Designing a nanobody against a bacterial DUF1844 protein

This site on a bacterial DUF1844 domain-containing protein posed a problem of mixed chemistry. Its helices set leucine and valine among serines and acidic residues, with loops alongside. A binder had to cover the greasy patches while compensating any polar groups it took away from water.

The target sequence: MTEKDSPVSIDFSTFAVSLGSAALMGLGLAKNPATGNFEKNLDSAKLHIDLLTMLKEKTKGNLTKEEEELLNALLYDTKMRYVEVVKGESKEETKAK

The starting nanobody: DVQLVESGGGLVQAGGSLGLSCAASGTTLIYAQVGWYRQAPGKQREMVATSLGTVKIKYADSAKGRFTISRDNAKNTVYLQMNSLKPEDTAVYYCNYVEFVPGQPSLNYWGQGTQVTVSS

Modelled complex:
């Protein structure tokens, strides 16, 4: 049985992860924890990927090595998943002849 | 709902090794902070290791060089490899997940724990 505990402190890394999580929710790959439901919305997914991209540009030269590696990993992974989800939808549309 | 199930605990001799695992369901591990905590009798629960994404890893001083946290996102599972165990490592070990979502408080999940006993 799970229960809530002490809050984790907010820093750059946890903020970046939160944007990545929201992108996954928009891709339909994670549940919204407030509702417990999958709520796919590709516009929202792209918005959050664009926010991560903006963060990378605005923080250039100002991140620790660990922070930079995390942000780059989030961008790579969310973009790859975005492409996979979009490709899967195109494939589904083609089959619906 | 999120469910966390620890396994791999047991009795081990000092100097030995033990691998713990925590299987998660109801969530996706990829971006969660994952961690291992422990609580010895009469003591406060303490951090042993945490991992945010695959690159931001922290260890308690008592664990550095001996313990390794890792994860397998395909299996939705997090691991703690414990080497060079000491009697003072005896505790209940808990798996922890933290989800971060913009505009919401972080959500913190705990497993039931698995007992690790290190005999001298």
């Amino acid at each position: 049985m799970t229960e809530k505990d002490s809050p984790v402190s907010i820093d750059f890394s946890t903020f970046a992860v939160s944007l990545g999580s929201a992108a996954l929710m928009g891709l339909g790959l994670a549940k919204n924890p407030a509702t417990g439901n999958f709520e796919k919305n590709l516009d929202s997914a792209k918005l959050h990927i664009d926010l991560l991209t903006m963060l990378k540009e605005k923080t250039k030269g100002n991140l620790t090595k660990e922070e930079e590696e995390l942000l780059n990993a989030l961008l790579y992974d969310t973009k790859m998943r975005y492409v996979e989800v979009v490709k899967g939808e195109s494939k589904e549309e083609t089959k619906a002849k | 709902d999120v469910q966390l199930v620890e396994s791999g605990g047991g009795l081990v001799q000092a100097g030995g090794s033990l691998g713990l695992s925590c299987a998660a369901s109801g969530t996706t591990l990829i971006y969660a902070q994952v961690g291992w905590y422990r609580q010895a009798p009469g003591k406060q629960r303490e951090m042993v290791a945490t991992s945010l994404g695959t690159v931001k890893i922290k260890y308690a001083d008592s664990a550095k060089g001996r313990f390794t946290i890792s994860r397998d996102n395909a299996k939705n599972t997090v691991y703690l490899q414990m080497n060079s165990l000491k009697p003072e490592d005896t505790a209940v070990y808990y798996c922890n997940y933290v989800e971060f979502v913009p505009g919401q408080p972080s959500l913190n999940y705990w497993g039931q724990g698995t007992q690790v006993t290190v005999s001298s």

Nothing here was measured; all structures and outcomes were computational predictions. Numbering runs sequentially along each chain, without an antibody scheme.

Initially, the nanobody's CDR1 loop lay near target L24 and D77, CDR2 near target S13 and L70, and CDR3 along the target helix from T14 to A22. Each trial applied script-chosen binder mutations to the running best and was compared with it.

1. Y31H/L52V ranked far lower than the starting design. In CDR1, Y31 had rested against target G20, L24, L74 and T78 and hydrogen-bonded to D77, while L52 in CDR2 had covered target S13, V17 and L70. Both replacements were smaller and may have left gaps, but the variant could not be placed reliably.

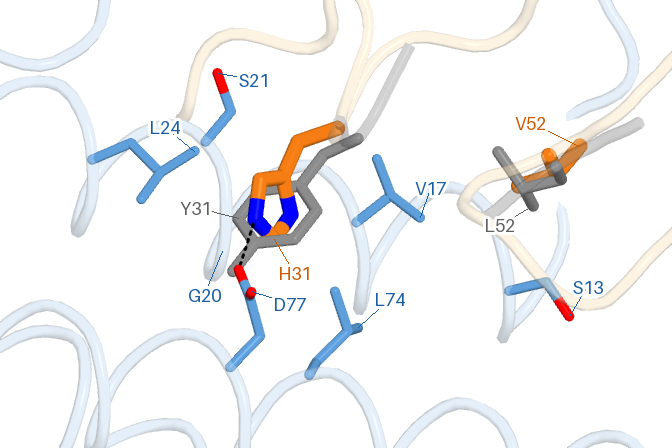
Y31H/L52V is shown with old side chains in gray, new ones in orange, and target residues including V17, L24 and D77 in blue. Only one of the repeated predictions is pictured each time, with dashes for its possible hydrogen bonds; the text goes by what most predictions agree on, which may be fewer bonds.

2. V55I, in CDR2, ranked about level and was not kept. Valine had touched target L70, whereas isoleucine touched neighbouring E69, so the extra carbon apparently just shifted the contact.

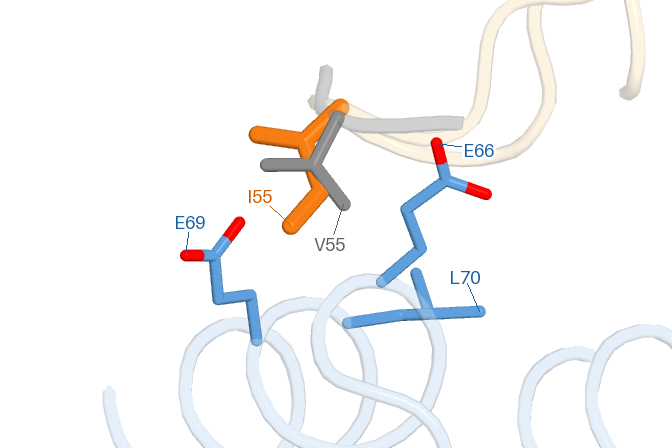
V55I is shown beside target E66, E69 and L70.

3. Y31N/V55A/Y109W ranked far lower. It removed the ring lying against target L24 and L74, shortened the side chain at target L70, and enlarged a CDR3 residue with no lasting contact. Lost hydrophobic packing was plausible, though the new contacts were uncertain.

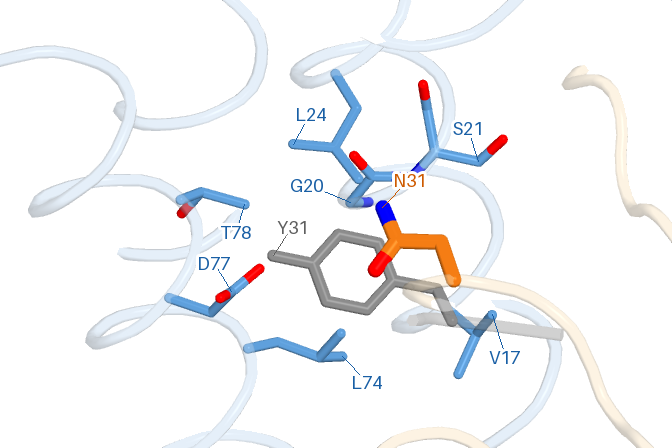
Y31N appears with target L24, L74 and D77.

4. With K56Y, the design ranked lower. This CDR2 lysine had hydrogen-bonded to target S13. No dependable arrangement emerged for tyrosine, but a rigid, neutral ring probably suited this polar edge less than a flexible, charged chain.

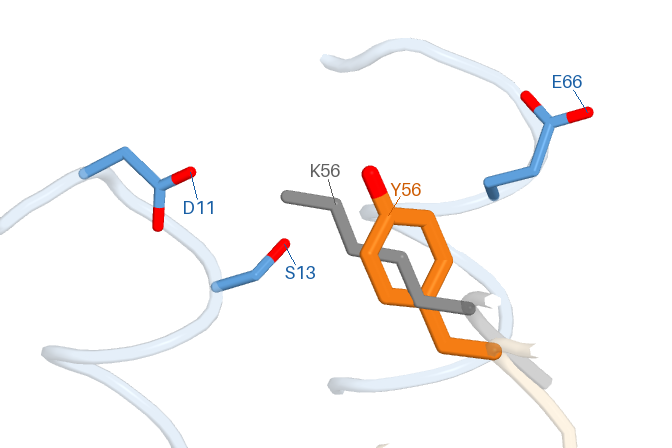
K56Y is shown near target D11, S13 and E66.

5. Y31R/E99W/N108G ranked far lower. In CDR3, E99 had only grazed target P33 and N108 had no regular partner. That made the loss of the well-packed Y31 the likeliest cause, although it was not isolated and the variant's position was unresolved.

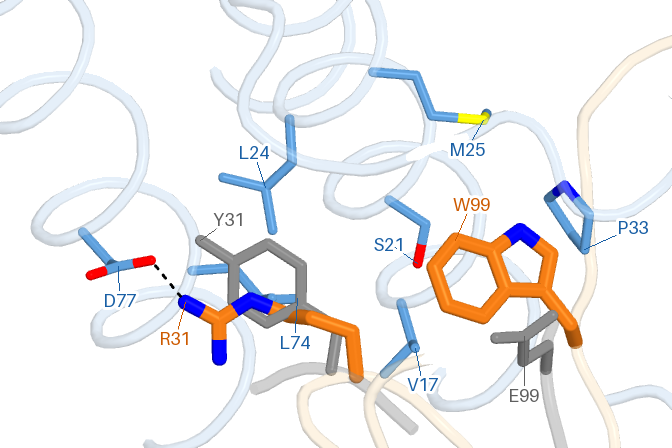
Y31R/E99W appears with target L24, P33 and D77.

6. Y31R/L107M also ranked far lower, without a trustworthy model of the complex. Arginine could in principle pair with target D77, but its charge may have been unwelcome among the nearby leucines. Replacing L107, which had leaned on target P33 from CDR3, could also have contributed.

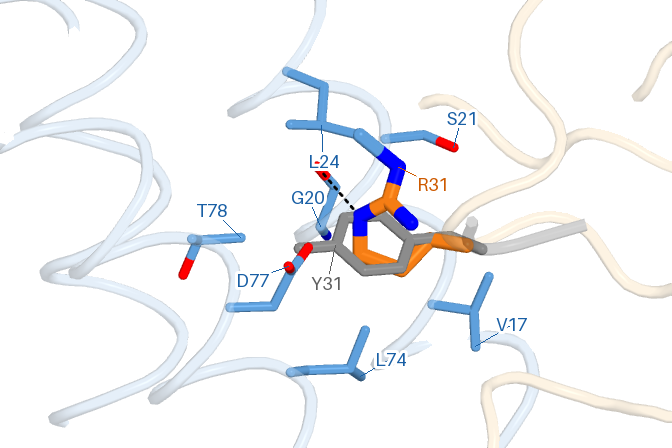
Y31R is shown among target L24, L74 and D77.

7. The combination T28S/F100Y/P102A ranked far lower. T28 in CDR1 had hydrogen-bonded to the backbone of target L29. In CDR3, F100 had covered target V8, T14, V17 and S18, and P102 had met target S18, L19 and A22. Losing proline may have loosened the loop, but the new geometry was too uncertain to tell.

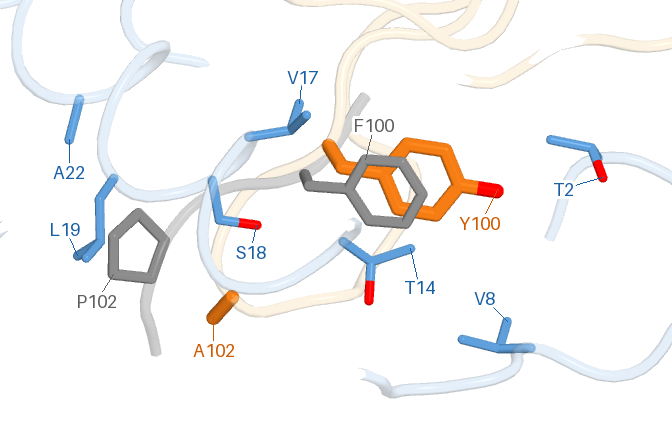
F100Y/P102A appears with target T14, V17, S18 and A22.

8. Y31I/F100Y/L107F ranked lower. Isoleucine remained hydrophobic but could not supply a side-chain hydrogen bond to target D77, while both CDR3 mutations added bulk at existing contacts. With no clear placement of the binder, these effects could not be separated.

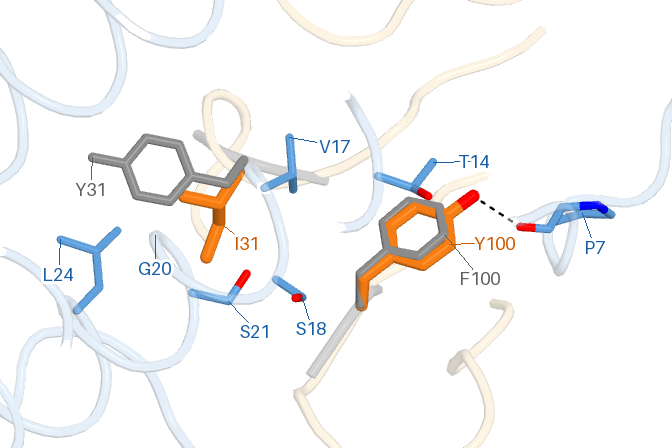
Y31I/F100Y is shown with target T14, V17, G20 and L24.

9. After L52Q/F100H/Q104V, the design ranked far lower. The binder's leucine and phenylalanine around target V17 both became more polar, which may have spoiled a hydrophobic patch. Q104 in CDR3 had merely brushed target A34. Where the replacements sat remained unclear.

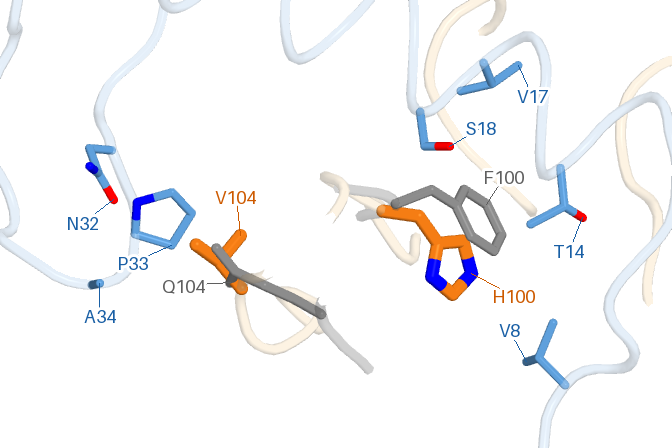
F100H/Q104V appears with target V17, S18, P33 and A34.

10. Y31N/V55N/L107D ranked far lower, leaving the starting design as the running best. Polar or charged groups replaced side chains that had covered target L24, L70 and P33. Burying such groups would probably be costly, although no reliable structure supported that reading.

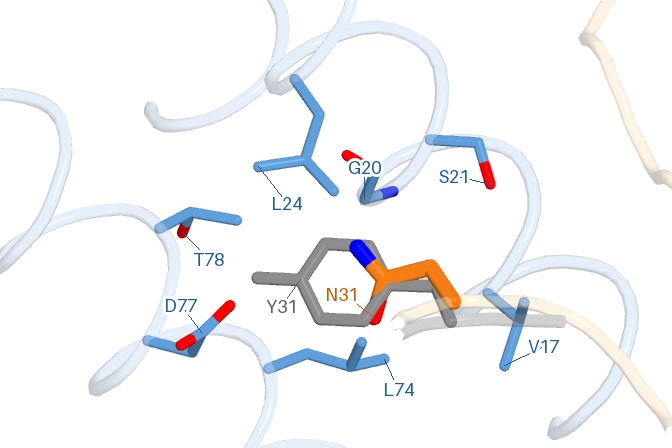
Y31N is shown beside target G20, L24, L74 and D77.

11. L29N ranked far higher and became the running best. The binder's L29, in CDR1, had made no consistent contact, whereas asparagine hydrogen-bonded to target S21. This lone mutation accounted for the gain, probably because its short amide gave the serine hydroxyl a partner that leucine could not offer.

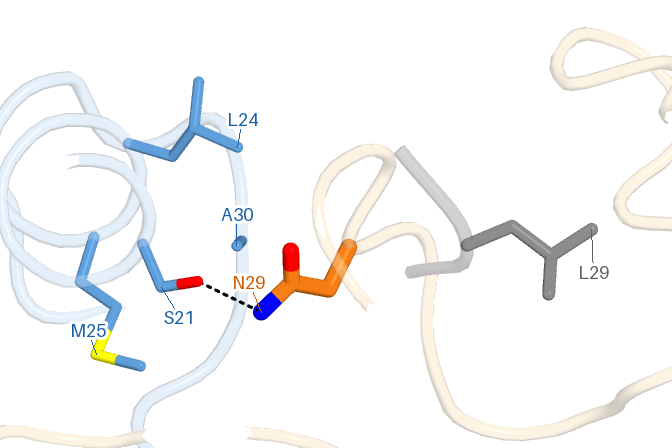
L29N is shown near target S21, L24 and M25, with the old binder laid onto the new pose.

12. F100Y/V101L ranked higher, and both mutations were carried forward. Tyrosine preserved the ring's packing on target T14, V17 and S18, and added hydrogen bonds to the target S9 backbone and, through its own backbone, to target S21. Valine had touched target M25 and P33; leucine here retained P33. Elsewhere, binder T28 bonded to the backbone of target K31, and binder Q33 and Y37 engaged target P7. The new hydroxyl may have helped, but F100Y was never tested alone and had appeared in lower-ranked combinations.

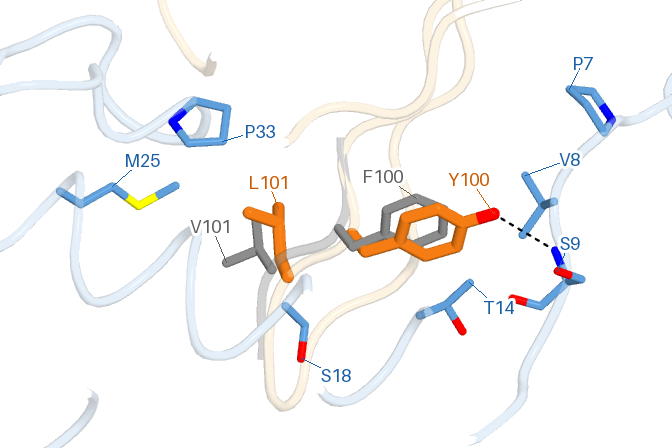
F100Y/V101L appears with target S9, T14, S18, M25 and P33.

13. P102I/L107I ranked lower than the new running best. Position 102 kept target S18 but traded A22 for L19, while position 107 stayed on target P33. Binder Q33 and N96 lost their contacts with target P7, suggesting that proline's rigidity may have supported the wider interface.

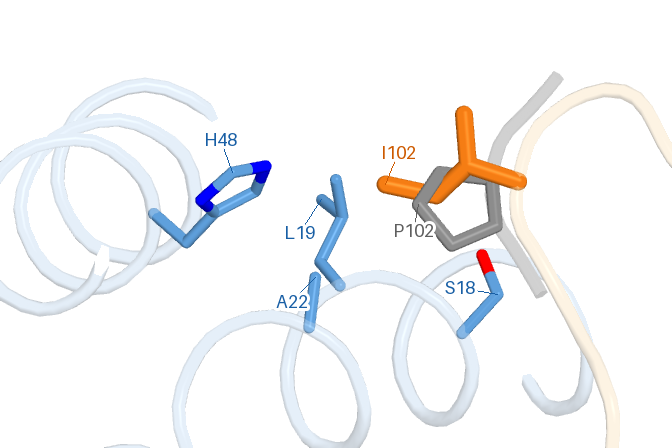
P102I is shown with target S18, L19 and A22.

14. With T28N/G53L/S106A, the design ranked higher and became the running best. N28 kept threonine's hydrogen bond to the target K31 backbone, added one to the target L29 backbone, and met target F38. In CDR2, glycine had scarcely reached target L70, whereas leucine covered both L70 and L74. In CDR3, alanine retained serine's contact with target V8. Either the amide or the added hydrophobic surface could have explained the gain, which came despite binder K56 losing its bond to target S13.

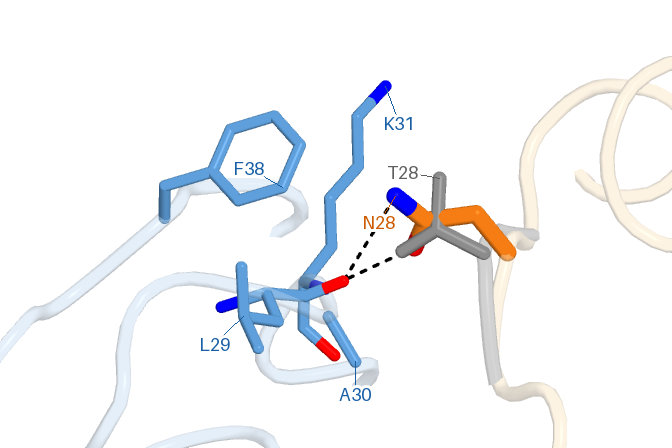
T28N appears beside target L29, K31 and F38.

15. Y100G ranked lower. Tyrosine's packing on target T14, V17 and S18 and its hydrogen bonds gave way to glancing contact with target S18 and S21. This single mutation showed that the side chain mattered, probably both for covering the helix and for restraining CDR3.

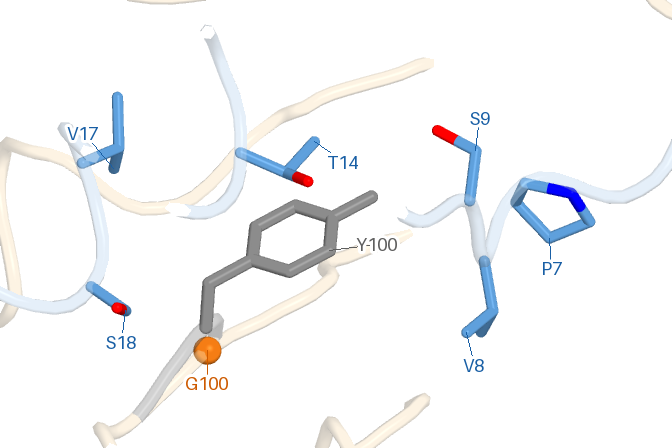
Y100G is shown with target S9, T14, V17 and S18.

16. The pair N28V/Y100L ranked lower. Valine lost asparagine's hold on the target loop at L29 and K31. Leucine preserved tyrosine's helix contacts but lost the bond to target S9, and binder N29 and Q33 also lost hydrogen bonds. Packing gained elsewhere apparently could not replace these polar interactions.

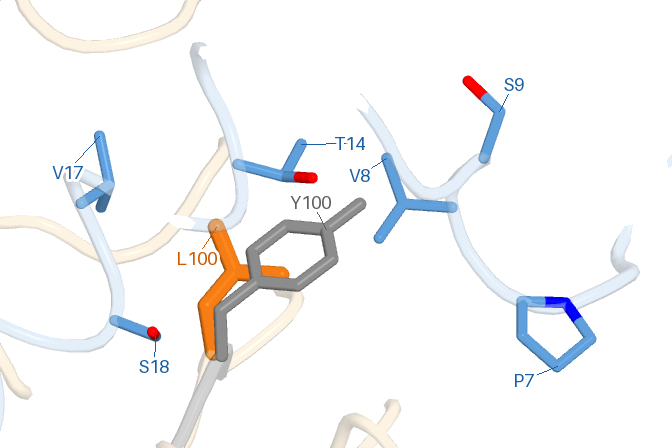
Y100L appears with target S9, T14, V17 and S18.

17. Q33L/V55N ranked lower as well. In CDR1, leucine could not reproduce glutamine's hydrogen bond to the target P7 backbone, while position 55 kept target L70 but lost E69. Binder Y37, V98 and Y100 also lost contacts along target P7 to S9, so Q33 may have helped hold that segment in place.

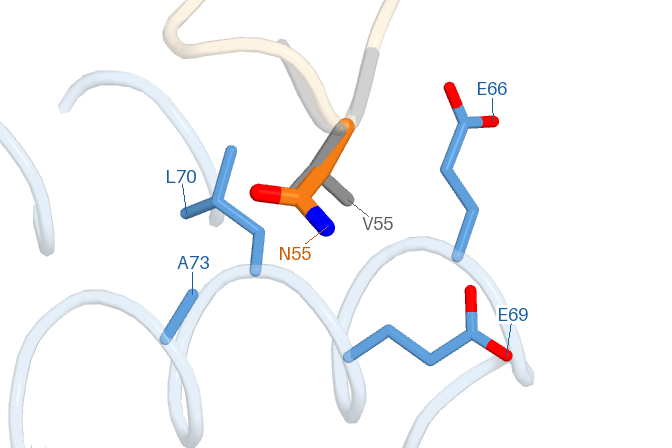
V55N is shown near target E66, E69 and L70.

18. Y31K/P102Y ranked far lower. Lysine formed a salt bridge with target D77 and still touched L24 and L74, but lost target G20 and T78. Y102 exchanged target A22 for F15 and made a backbone hydrogen bond with target S18. These new interactions apparently did not make up for losing the ring at 31, the proline, or both.

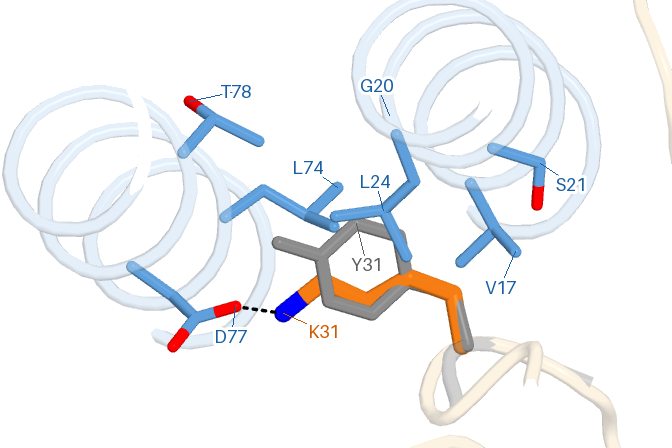
Y31K appears among target G20, L24, D77 and T78.

19. With I30V/Y31H/N108M, the design ranked lower. Valine kept isoleucine's CDR1 contact with target L24. Histidine hydrogen-bonded to target D77 and the G20 backbone but no longer packed against D77 or T78. Methionine kept target P7 but lost V8, and binder N28 lost its bond to target K31. The smaller ring may have fitted less fully, though it was not tested alone.

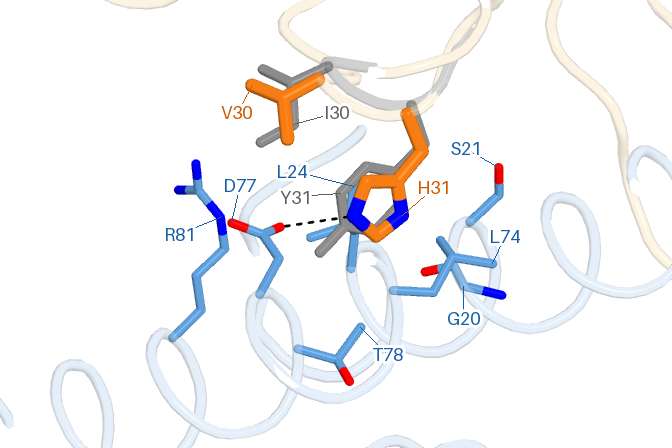
I30V/Y31H is shown with target G20, L24, D77 and T78.

The overall best came from trial 14. It carried T28N/L29N/G53L/F100Y/V101L/S106A, ranked far higher than the start, and had a confidently predicted interface.

Its sequence: DVQLVESGGGLVQAGGSLGLSCAASGTNNIYAQVGWYRQAPGKQREMVATSLLTVKIKYADSAKGRFTISRDNAKNTVYLQMNSLKPEDTAVYYCNYVEYLPGQPALNYWGQGTQVTVSS

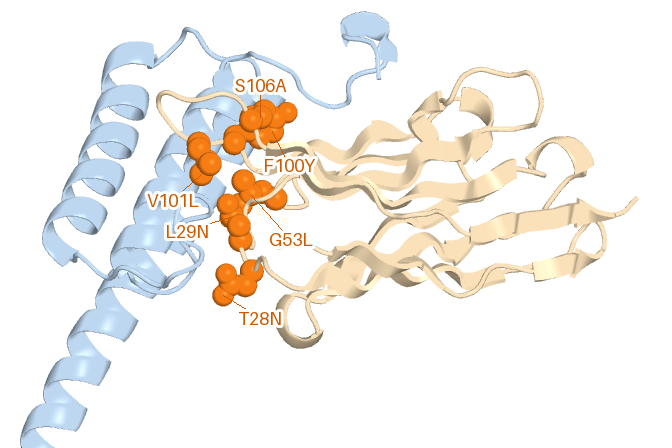
The whole final complex is shown with the target in pale blue, the binder in pale orange, and side chains that differ from the start as orange spheres.

The predictions favored a binder that combined close packing with well-placed neutral hydrogen bonds. The clearest gain was asparagine at binder position 29, facing target S21. Tyrosine was favored at 31, between target L24, L74 and D77, and at 100, where it covered the target helix and reached the S9 backbone. Binder N28 and Q33 supplied amides for the target's loop backbones, L52 and L53 covered its hydrophobic patch around L70, and P102 fitted against its S18 and A22, although that evidence came from combined mutations. Lysine suited position 56, ending in a modelled salt bridge with target D11.

For predicted binding, the main thing to avoid was replacing binder Y31: every design that did so ranked lower, though each carried other mutations. The predictions also argued against removing the ring at 100, replacing P102, putting tyrosine at 56, making hydrophobic contacts polar, or exchanging the backbone-binding amides for greasy side chains.